Client: The target is a response regulator receiver domain-containing protein from Pseudomonas, possibly just one domain of it: MNVLLVDDTEFNRTLPRVLLERYGCRVSECSNGADALRMASEDDFDCVLLDIMMPGMSGIEVCQQLRRNPTLAQLRIIAYTAHALPAETCEIMAAGFDDILIKPIDIHNLLAMVGITAK

The starting design is a 70-residue minibinder: PPSPSERARMAKLFDKGLRMVLRILDRMEEEEEEEEDEEEEELYEFMQQIIAAMQSGDAEKALELLKKYQ

The two are predicted to dock like this:
């Protein structure tokens, strides 16, 4: 399982990275939307954990651009956000995200959303 | 915004919290077959409190939780 973590805050990347690696994932990281688009086009990922609230290019914009690329049709894109009010949830799902992971991370939810069977 | 020395202290604290989370996960997985559901649930919830403190940047709460488990 190859996972791309996109978050502008190092601590928000480190926690899910260490957890996913513990359960056998290969994890790559970046801190902005432009690098996320570049890395997703250069490497094969099964899943992207994508922060919504990033300076510059937002996670919504990144997701929309990823979905315009038909070679990435199989890519799971999970929104990684501190807030999921109903209006925000609708906007997130309309952009093409497959699911939403709310901060602070619940370990079982993280594993389930990326498709890892937890005991 | 925290000073460089405060960031270094916070980074060490978050590293310690992360190591504790991994230790708790190791314990839960070793005891899965023998552990009572209530004890495992309490340990999971404690681990989740550490995670919440770390991701919110609440160093005081994270330190409090780490002292409590020792």
């Amino acid at each position: 399982m190859n996972v791309l973590l996109v978050d502008d805050t190092e601590f928000n990347r480190t926690l899910p990275r260490v957890l996913l690696e513990r359960y056998g994932c290969r994890v790559s990281e970046c801190s902005n939307g432009a690098d996320a688009l570049r890395m997703a086009s250069e490497d094969d990922f099964d899943c992207v954990l994508l922060d919504i609230m990033m300076p510059g290019m937002s996670g919504i914009e990144v997701c929309q651009q990823l979905r315009r690329n038909p070679t990435l049709a199989q890519l799971r894109i999970i929104a990684y956000t501190a807030h999921a009010l109903p209006a925000e949830t609708c906007e997130i799902m309309a952009a093409g995200f497959d699911d939403i992971l709310i901060k602070p991370i619940d370990i079982h939810n993280l594993l389930a959303m990326v498709g890892i069977t937890a005991k | 915004p925290p000073s460089p020395s405060e960031r270094a202290r916070m980074a060490k604290l978050f590293d310690k919290g992360l190591r504790m989370v991994l230790r708790i996960l190791d314990r839960m997985e070793e005891e899965e077959e023998e552990e009572e559901d209530e004890e495992e649930e309490e340990l999971y919830e404690f681990m989740q409190q550490i995670i919440a403190a770390m991701q919110s940047g609440d160093a005081e709460k994270a330190l409090e939780l780490l002292k409590k488990y020792q």

Where do they meet?

Consultant: The binder's first two helices cover a site formed by the target's helical residues Phe11, Thr14, Leu15, Val18, Leu19, Arg22, Tyr23, Ile107 and His108, strand residue Tyr80, and the loop from Lys103 to Asp106. Every structure and binding outcome here is a computational prediction, not a measurement. Each mutant is compared with the parent, meaning the best design so far.

Client: Take K12R/Q48R/G57I/L66V. Of these binder residues, only Gln48 has steady contacts, hydrogen bonding to the target backbone at Ile105 and Ile107.

Consultant: Computed binding goes down sharply, and the mutant cannot be placed reliably on the target. Arginine may fit poorly where a compact amide meets the backbone, though the other substitutions could also disturb the fold.

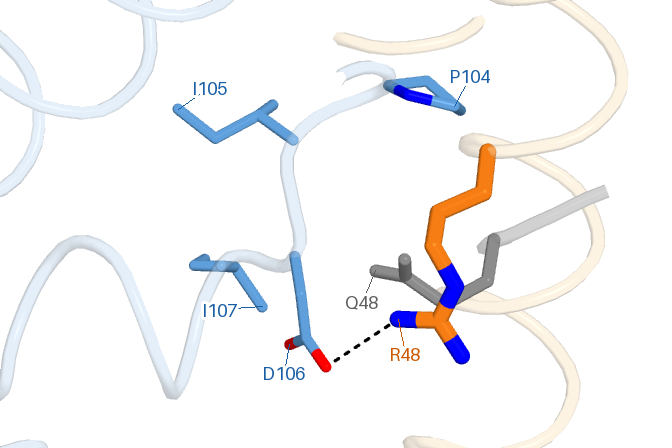
Q48R beside target Pro104, Ile105, Asp106 and Ile107, with the old side chain gray, the new one orange and target residues blue. These views use one predicted model apiece and draw its polar contacts as dashes; the text goes by what most predictions agree on, which may be fewer bonds.

Client: What about S5A/A11E/Q55S/G57T? Ala11 grazes target Phe11. Gln55 hydrogen bonds to target Asn12, Tyr80 and the Ile105 backbone, and rests against Leu15, Pro104 and Ile105. The others lack steady contacts.

Consultant: This is predicted to impair binding severely, leaving no dependable model of the complex. Serine is probably too short to replace Gln55, and Glu11 would put a charge beside an aromatic ring.

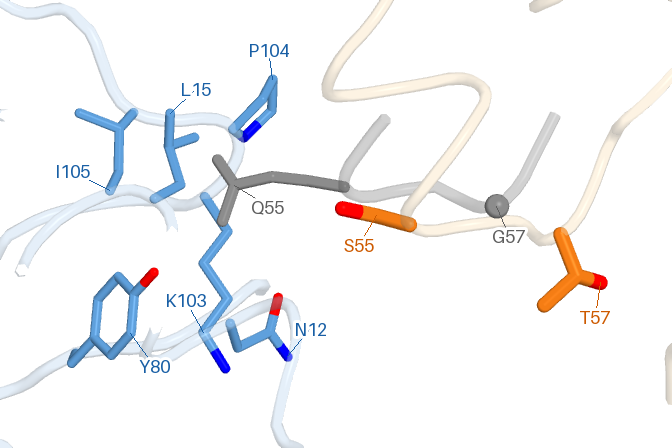
Q55S/G57T overlaid on the parent's pose, with target Asn12, Leu15, Tyr80 and Lys103 to Ile105.

Client: And D15P/R23D? Both sit in the binder's first helix, with no steady target contact.

Consultant: Computed binding falls a long way, and the docking becomes uncertain. No lost contact explains it, but proline within a helix breaks backbone hydrogen bonding and could distort the binding face.

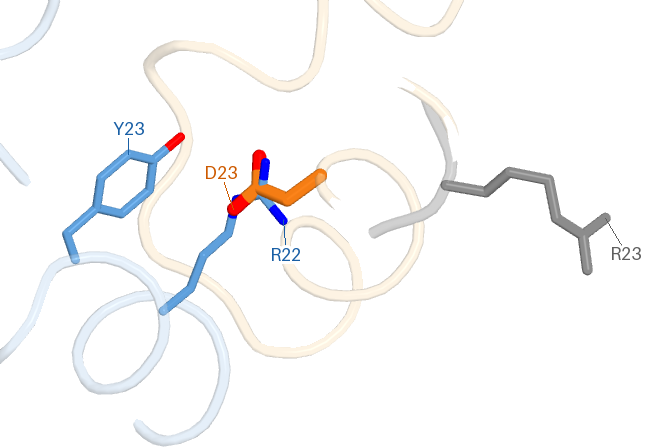
R23D overlaid on the parent's pose, near target Arg22 and Tyr23.

Client: L18F/L22V changes two first-helix leucines that lie against target Val18.

Consultant: The pair is predicted to impair binding greatly, with no trustworthy arrangement emerging. Both remain hydrophobic, so shape may matter: phenylalanine is bulkier, while valine is shorter and less suited to helices.

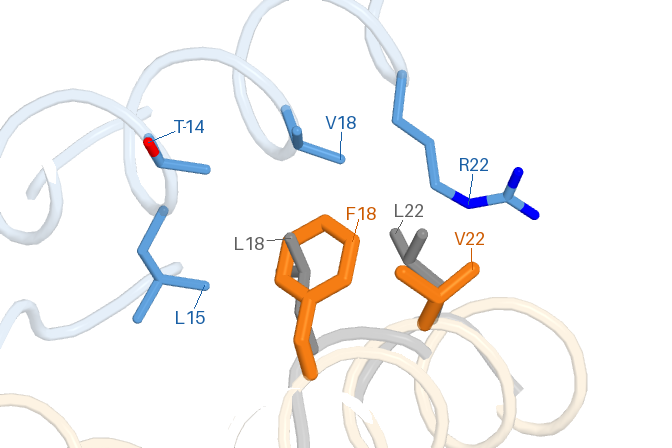
L18F/L22V with target Thr14, Leu15, Val18 and Arg22.

Client: How about E32D/Y44F? Glu32 has no steady contact. Tyr44, in the second helix, leans on target His108 and hydrogen bonds to Asp106, His108 and the backbone of Ile107 and His108.

Consultant: Computed binding drops steeply, and the binder's position is unresolved. Phenylalanine keeps the ring but lacks the hydroxyl, so lost hydrogen bonds are the likely cause, although Y44F is not tested alone.

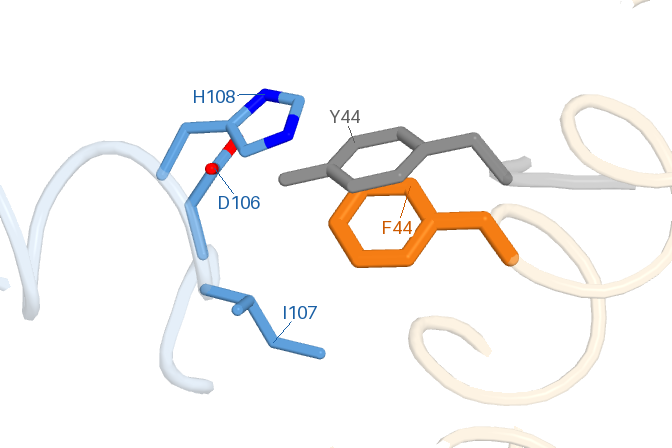
Y44F overlaid on the parent's pose, with target Asp106, Ile107 and His108.

Client: Consider L22E/D26Y/E29D/Y44H. Besides the Leu22 and Tyr44 contacts, this involves Asp26 and Glu29, which form salt bridges with target Arg22. Glu29 also hydrogen bonds to target Tyr23.

Consultant: Predicted binding is far weaker, with no reliable complex. Plausibly, Glu22 brings charge to a hydrophobic contact, Tyr26 gives up a salt bridge, and histidine cannot reach as far as tyrosine.

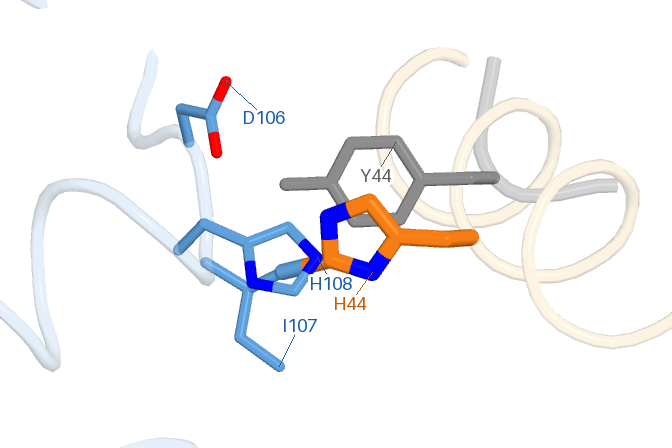
Y44H with target Asp106, Ile107 and His108.

Client: What happens with L25Q/Q55F? Leu25 sits against target Arg22 and Ile107, and Gln55 bonds to the target's Tyr80, Asn12 and loop backbone.

Consultant: The substitutions are predicted to impair binding heavily, and no convincing placement remains. They put a polar group at a nonpolar contact and a nonpolar ring among hydrogen-bonding partners; either mismatch could be responsible.

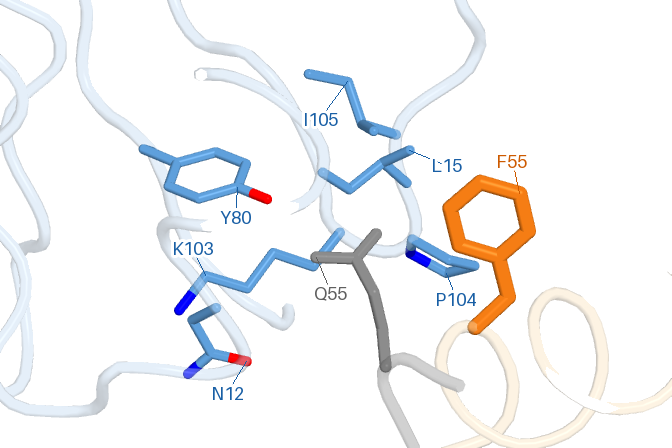
Q55F with target Asn12, Leu15, Tyr80 and Lys103 to Ile105.

Client: D26L/E29D/Y44F/Q55L alters both acids paired with target Arg22, plus the hydrogen-bonding Tyr44 and Gln55.

Consultant: Down goes computed binding, by a wide margin, and the model cannot settle the binder's position. Leucine and phenylalanine side chains cannot form those polar bonds, and extra hydrophobicity apparently does not compensate.

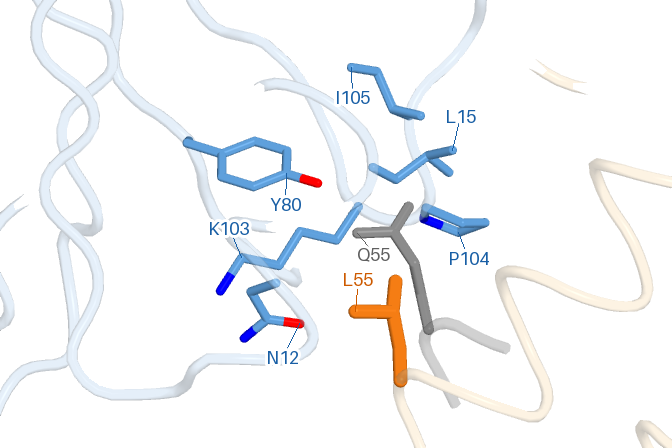
Q55L with target Asn12, Leu15, Tyr80 and Lys103 to Ile105.

Client: What of M10F/E36D/A52T/A62L? Ala52, in the second helix, touches target Pro104. Met10 in the first helix, Glu36 in a loop and Ala62 in the third helix have no steady contacts.

Consultant: This is predicted to improve binding, and the mutant becomes the parent, carrying all four substitutions forward. Phe10 now meets target Phe11, and Thr52 keeps the Pro104 contact. Asp36 and Leu62 make no steady contact, while Gln55 loses its bond to target Asn12. The new aromatic pairing may help by burying nonpolar surface, but its contribution is not isolated.

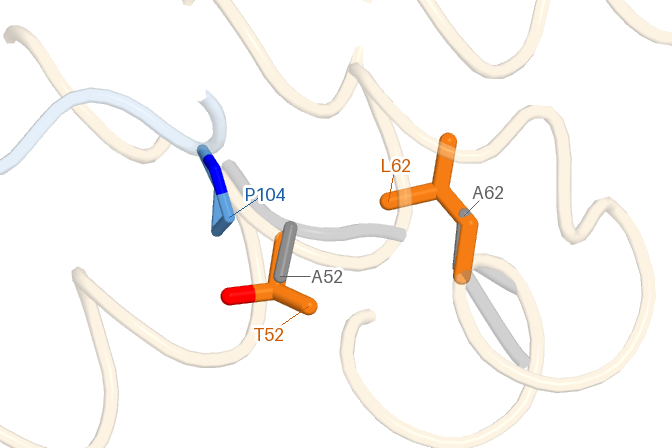
A52T/A62L with target Pro104.

Client: V21I/E31A is in the first helix. Val21 only brushes target Leu19 and Ile107, and Glu31 has no steady contact.

Consultant: Computed binding goes up, so both substitutions join the parent. Ile21 lightly touches target Leu15 and Leu19, and Ala31 has no steady partner. Tyr44 gains packing against target Ile107, while Ile51 trades Ile107 for Pro104. The hydrogen bonds from Glu29 to target Tyr23 and from Tyr44 to the His108 backbone disappear. A slightly larger side chain may reseat the helices, and alanine favors helix formation, but the contacts offer no clear explanation.

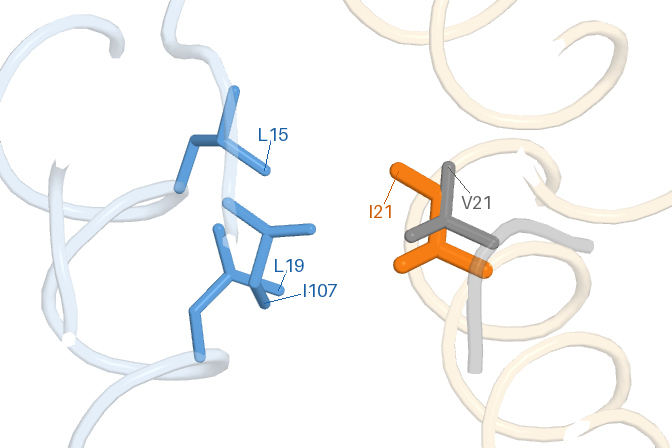
V21I with target Leu15, Leu19 and Ile107.

Client: Now F10L/I21G/E29F/Q48D. Phe10 meets target Phe11, Ile21 brushes Leu15 and Leu19, Glu29 pairs with Arg22, and Gln48 bonds to the target backbone.

Consultant: A large loss of binding is predicted, with no credible docking. Glycine could loosen the helix, Phe29 cannot form a salt bridge, and Asp48 would bring negative charge near target Asp106.

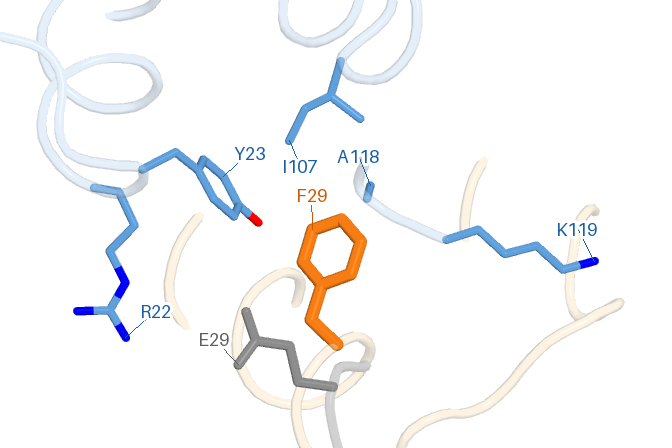
E29F with target Arg22, Tyr23, Ile107, Ala118 and Lys119.

Client: And F14Y/M47F/Q48H/I51R? Phe14 contacts target Phe11 and Thr14, Met47 contacts Ile107, Gln48 holds the target backbone, and Ile51 nestles against Leu15, Pro104 and Ile105.

Consultant: Computed binding plunges, and the complex is too uncertain to read. Arg51 is a natural suspect, since it introduces a long, charged side chain among nonpolar residues, but the new rings could also crowd the interface.

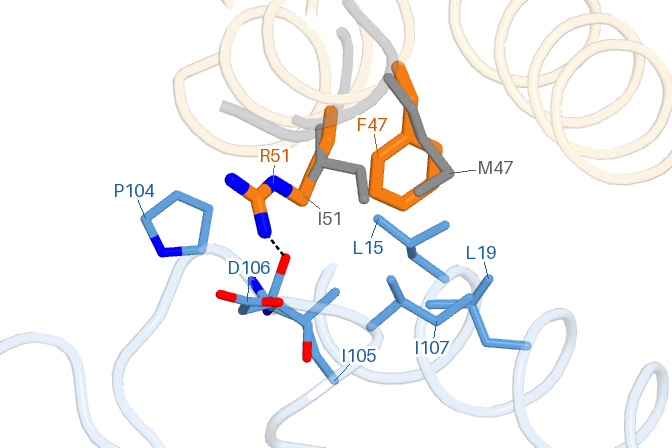
I51R/M47F with target Leu15, Leu19 and Pro104 to Ile107.

Client: What does L18M/E29D do? In this parent, Leu18 lies against target Leu15 and Val18, and Glu29 pairs with Arg22.

Consultant: It is predicted to impair binding, so the parent stays. Met18 keeps those contacts and adds target Thr14, while Asp29 retains the salt bridge. The contacts do not explain the decline; methionine's flexibility or aspartate's shorter reach might.

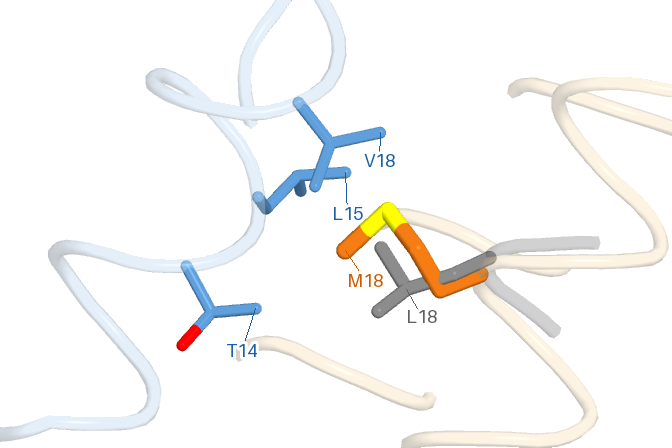
L18M with target Thr14, Leu15 and Val18.

Client: L18Q/I21M/E29L/Q48R revisits binder positions facing the target's Leu15, Val18, Leu19 and Arg22, along with the glutamine bonded to its backbone.

Consultant: Computed binding goes down drastically, without a dependable placement. Gln18 makes a hydrophobic contact polar, Leu29 removes a charge partner, and Arg48 replaces the amide, so several losses may combine.

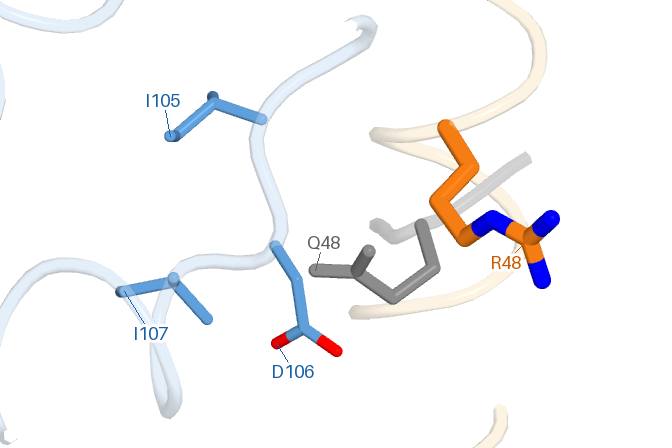
Q48R with target Ile105, Asp106 and Ile107.

Client: Take L25A/E29D/Y44E/Q55S. Leu25 now rests against target Arg22 and Tyr23, and Glu29 pairs with Arg22. Tyr44 bonds to Asp106 and contacts Ile107 and His108. Gln55 bonds to Tyr80 and the Ile105 backbone, amid Leu15, Pro104 and Ile105.

Consultant: The set is predicted to impair binding substantially. Ala25 only skims its old partners, Ser55 merely grazes target Pro104, and Thr52 loses that proline. Glu44 touches and hydrogen bonds to target His108, but sits close to the likewise negative Asp106. Asp29 keeps its salt bridge, and Leu18 and Gln48 gain contact with target Thr14 and Asp106, respectively. Lost packing, lost hydrogen bonds and repulsion probably outweigh those gains.

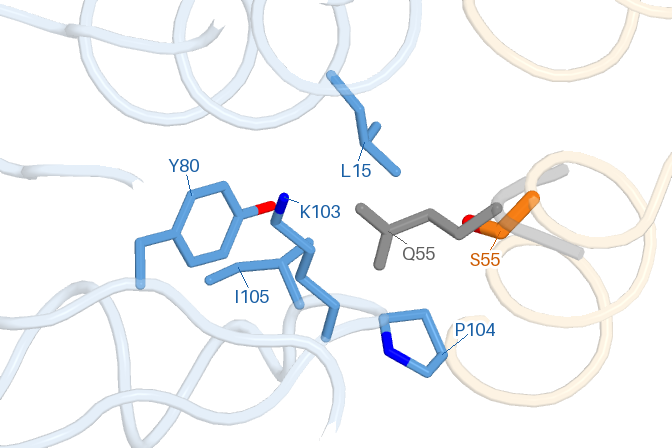
Q55S with target Leu15, Tyr80 and Lys103 to Ile105.

Client: How does F14W/L22D/D26W/Q48V fare? Phe14 meets target Phe11 and Thr14, Leu22 meets Val18 and Arg22, Asp26 pairs with Arg22, and Gln48 bonds to the target backbone.

Consultant: Much poorer binding is predicted, and the binder finds no well-defined position. The tryptophans may be too bulky, Asp22 puts charge against target Val18, and valine cannot replace the amide's hydrogen bonds.

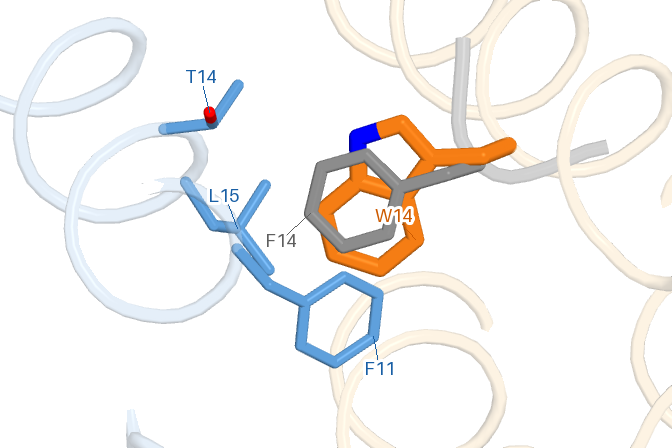
F14W with target Phe11, Thr14 and Leu15.

Client: Then F10Y/E29K/Q48L/Q55L? Phe10 touches target Phe11, Glu29 pairs with Arg22, and both glutamines bond to the target backbone at Ile105.

Consultant: Computed binding falls sharply, leaving the arrangement in doubt. Lys29 would be expected to repel target Arg22, and neither leucine side chain can hydrogen bond. The effect of Tyr10 cannot be separated out.

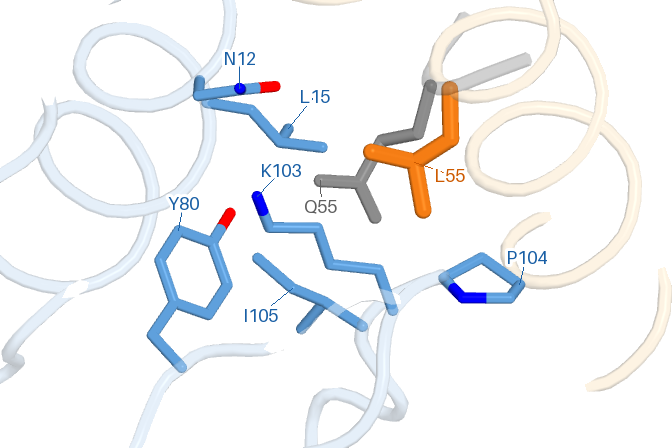
Q55L overlaid on the parent's pose, with target Asn12, Leu15, Tyr80 and Lys103 to Ile105.

Client: What about F14L/Q48L? Phe14 lies against target Phe11 and Thr14, and Gln48 bonds to the backbone of Ile105 and Ile107.

Consultant: These are predicted to impair binding markedly. Leu14 keeps only target Phe11, and Leu48 touches Asp106 without the backbone bonds. Met54 gains contact with target Phe11, but Phe10 loses it; Leu22 also loses its packing against target Arg22, and Gln55 against Ile105. The smaller side chain and missing amide seem to unsettle neighboring contacts too.

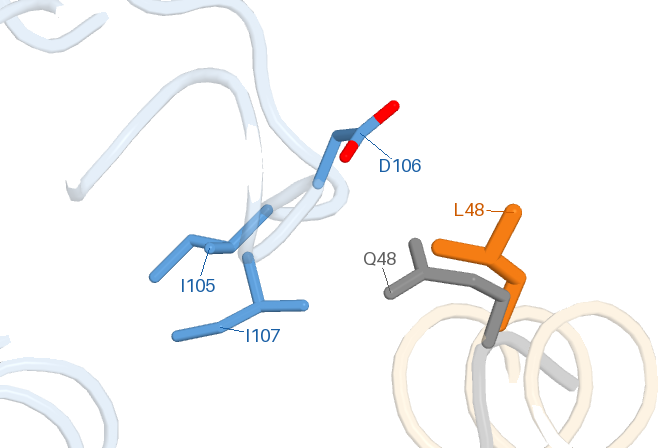
Q48L with target Ile105, Asp106 and Ile107.

Client: Which design comes out best overall?

Consultant: The one carrying M10F/V21I/E31A/E36D/A52T/A62L. Its predicted binding is far better than the starting design's, and its interface is modelled with confidence: PPSPSERARFAKLFDKGLRMILRILDRMEEAEEEEDDEEEEELYEFMQQIITAMQSGDAEKLLELLKKYQ

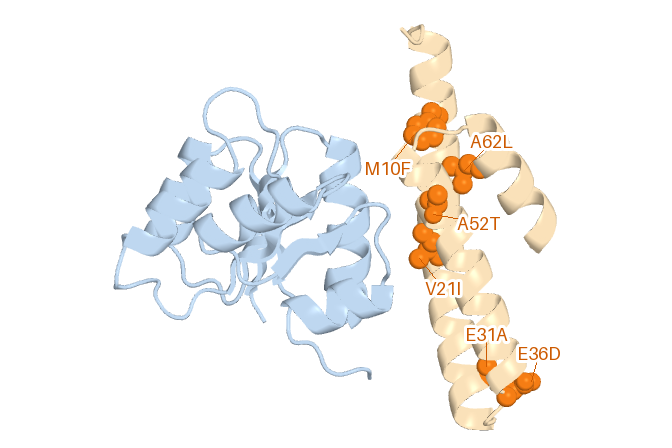
The final complex, with the target pale blue, the binder pale orange and side chains that differ from the start as orange spheres.

Client: So what does this target want from a binder?

Consultant: The predictions favor a fitted hydrophobic surface with precisely placed polar groups. On the first helix, that means aromatic Phe10 and Phe14 and small Ala11 around target Phe11, leucines at 18, 22 and 25 along target Leu15, Val18, Arg22 and Tyr23, and Ile21 near Leu19. Acidic Asp26 and Glu29 complement target Arg22.

On the second helix, Met47, Ile51 and Thr52 supply packing against the target's Ile107, Leu15, Ile105 and Pro104. The amides of Gln48 and Gln55 bond to the target backbone, with Gln55 also reaching Tyr80, while Tyr44 offers a hydroxyl to target Asp106 and a ring to Ile107 and His108.

The predictions argue against replacing those polar groups with hydrophobic or shorter side chains, putting charge into the nonpolar contacts, placing like charges beside target Arg22 or Asp106, and introducing proline or glycine into the first helix. The favored mutants keep the main polar residues and adjust lightly engaged positions. Since every mutant combines substitutions, each single-position preference remains an inference.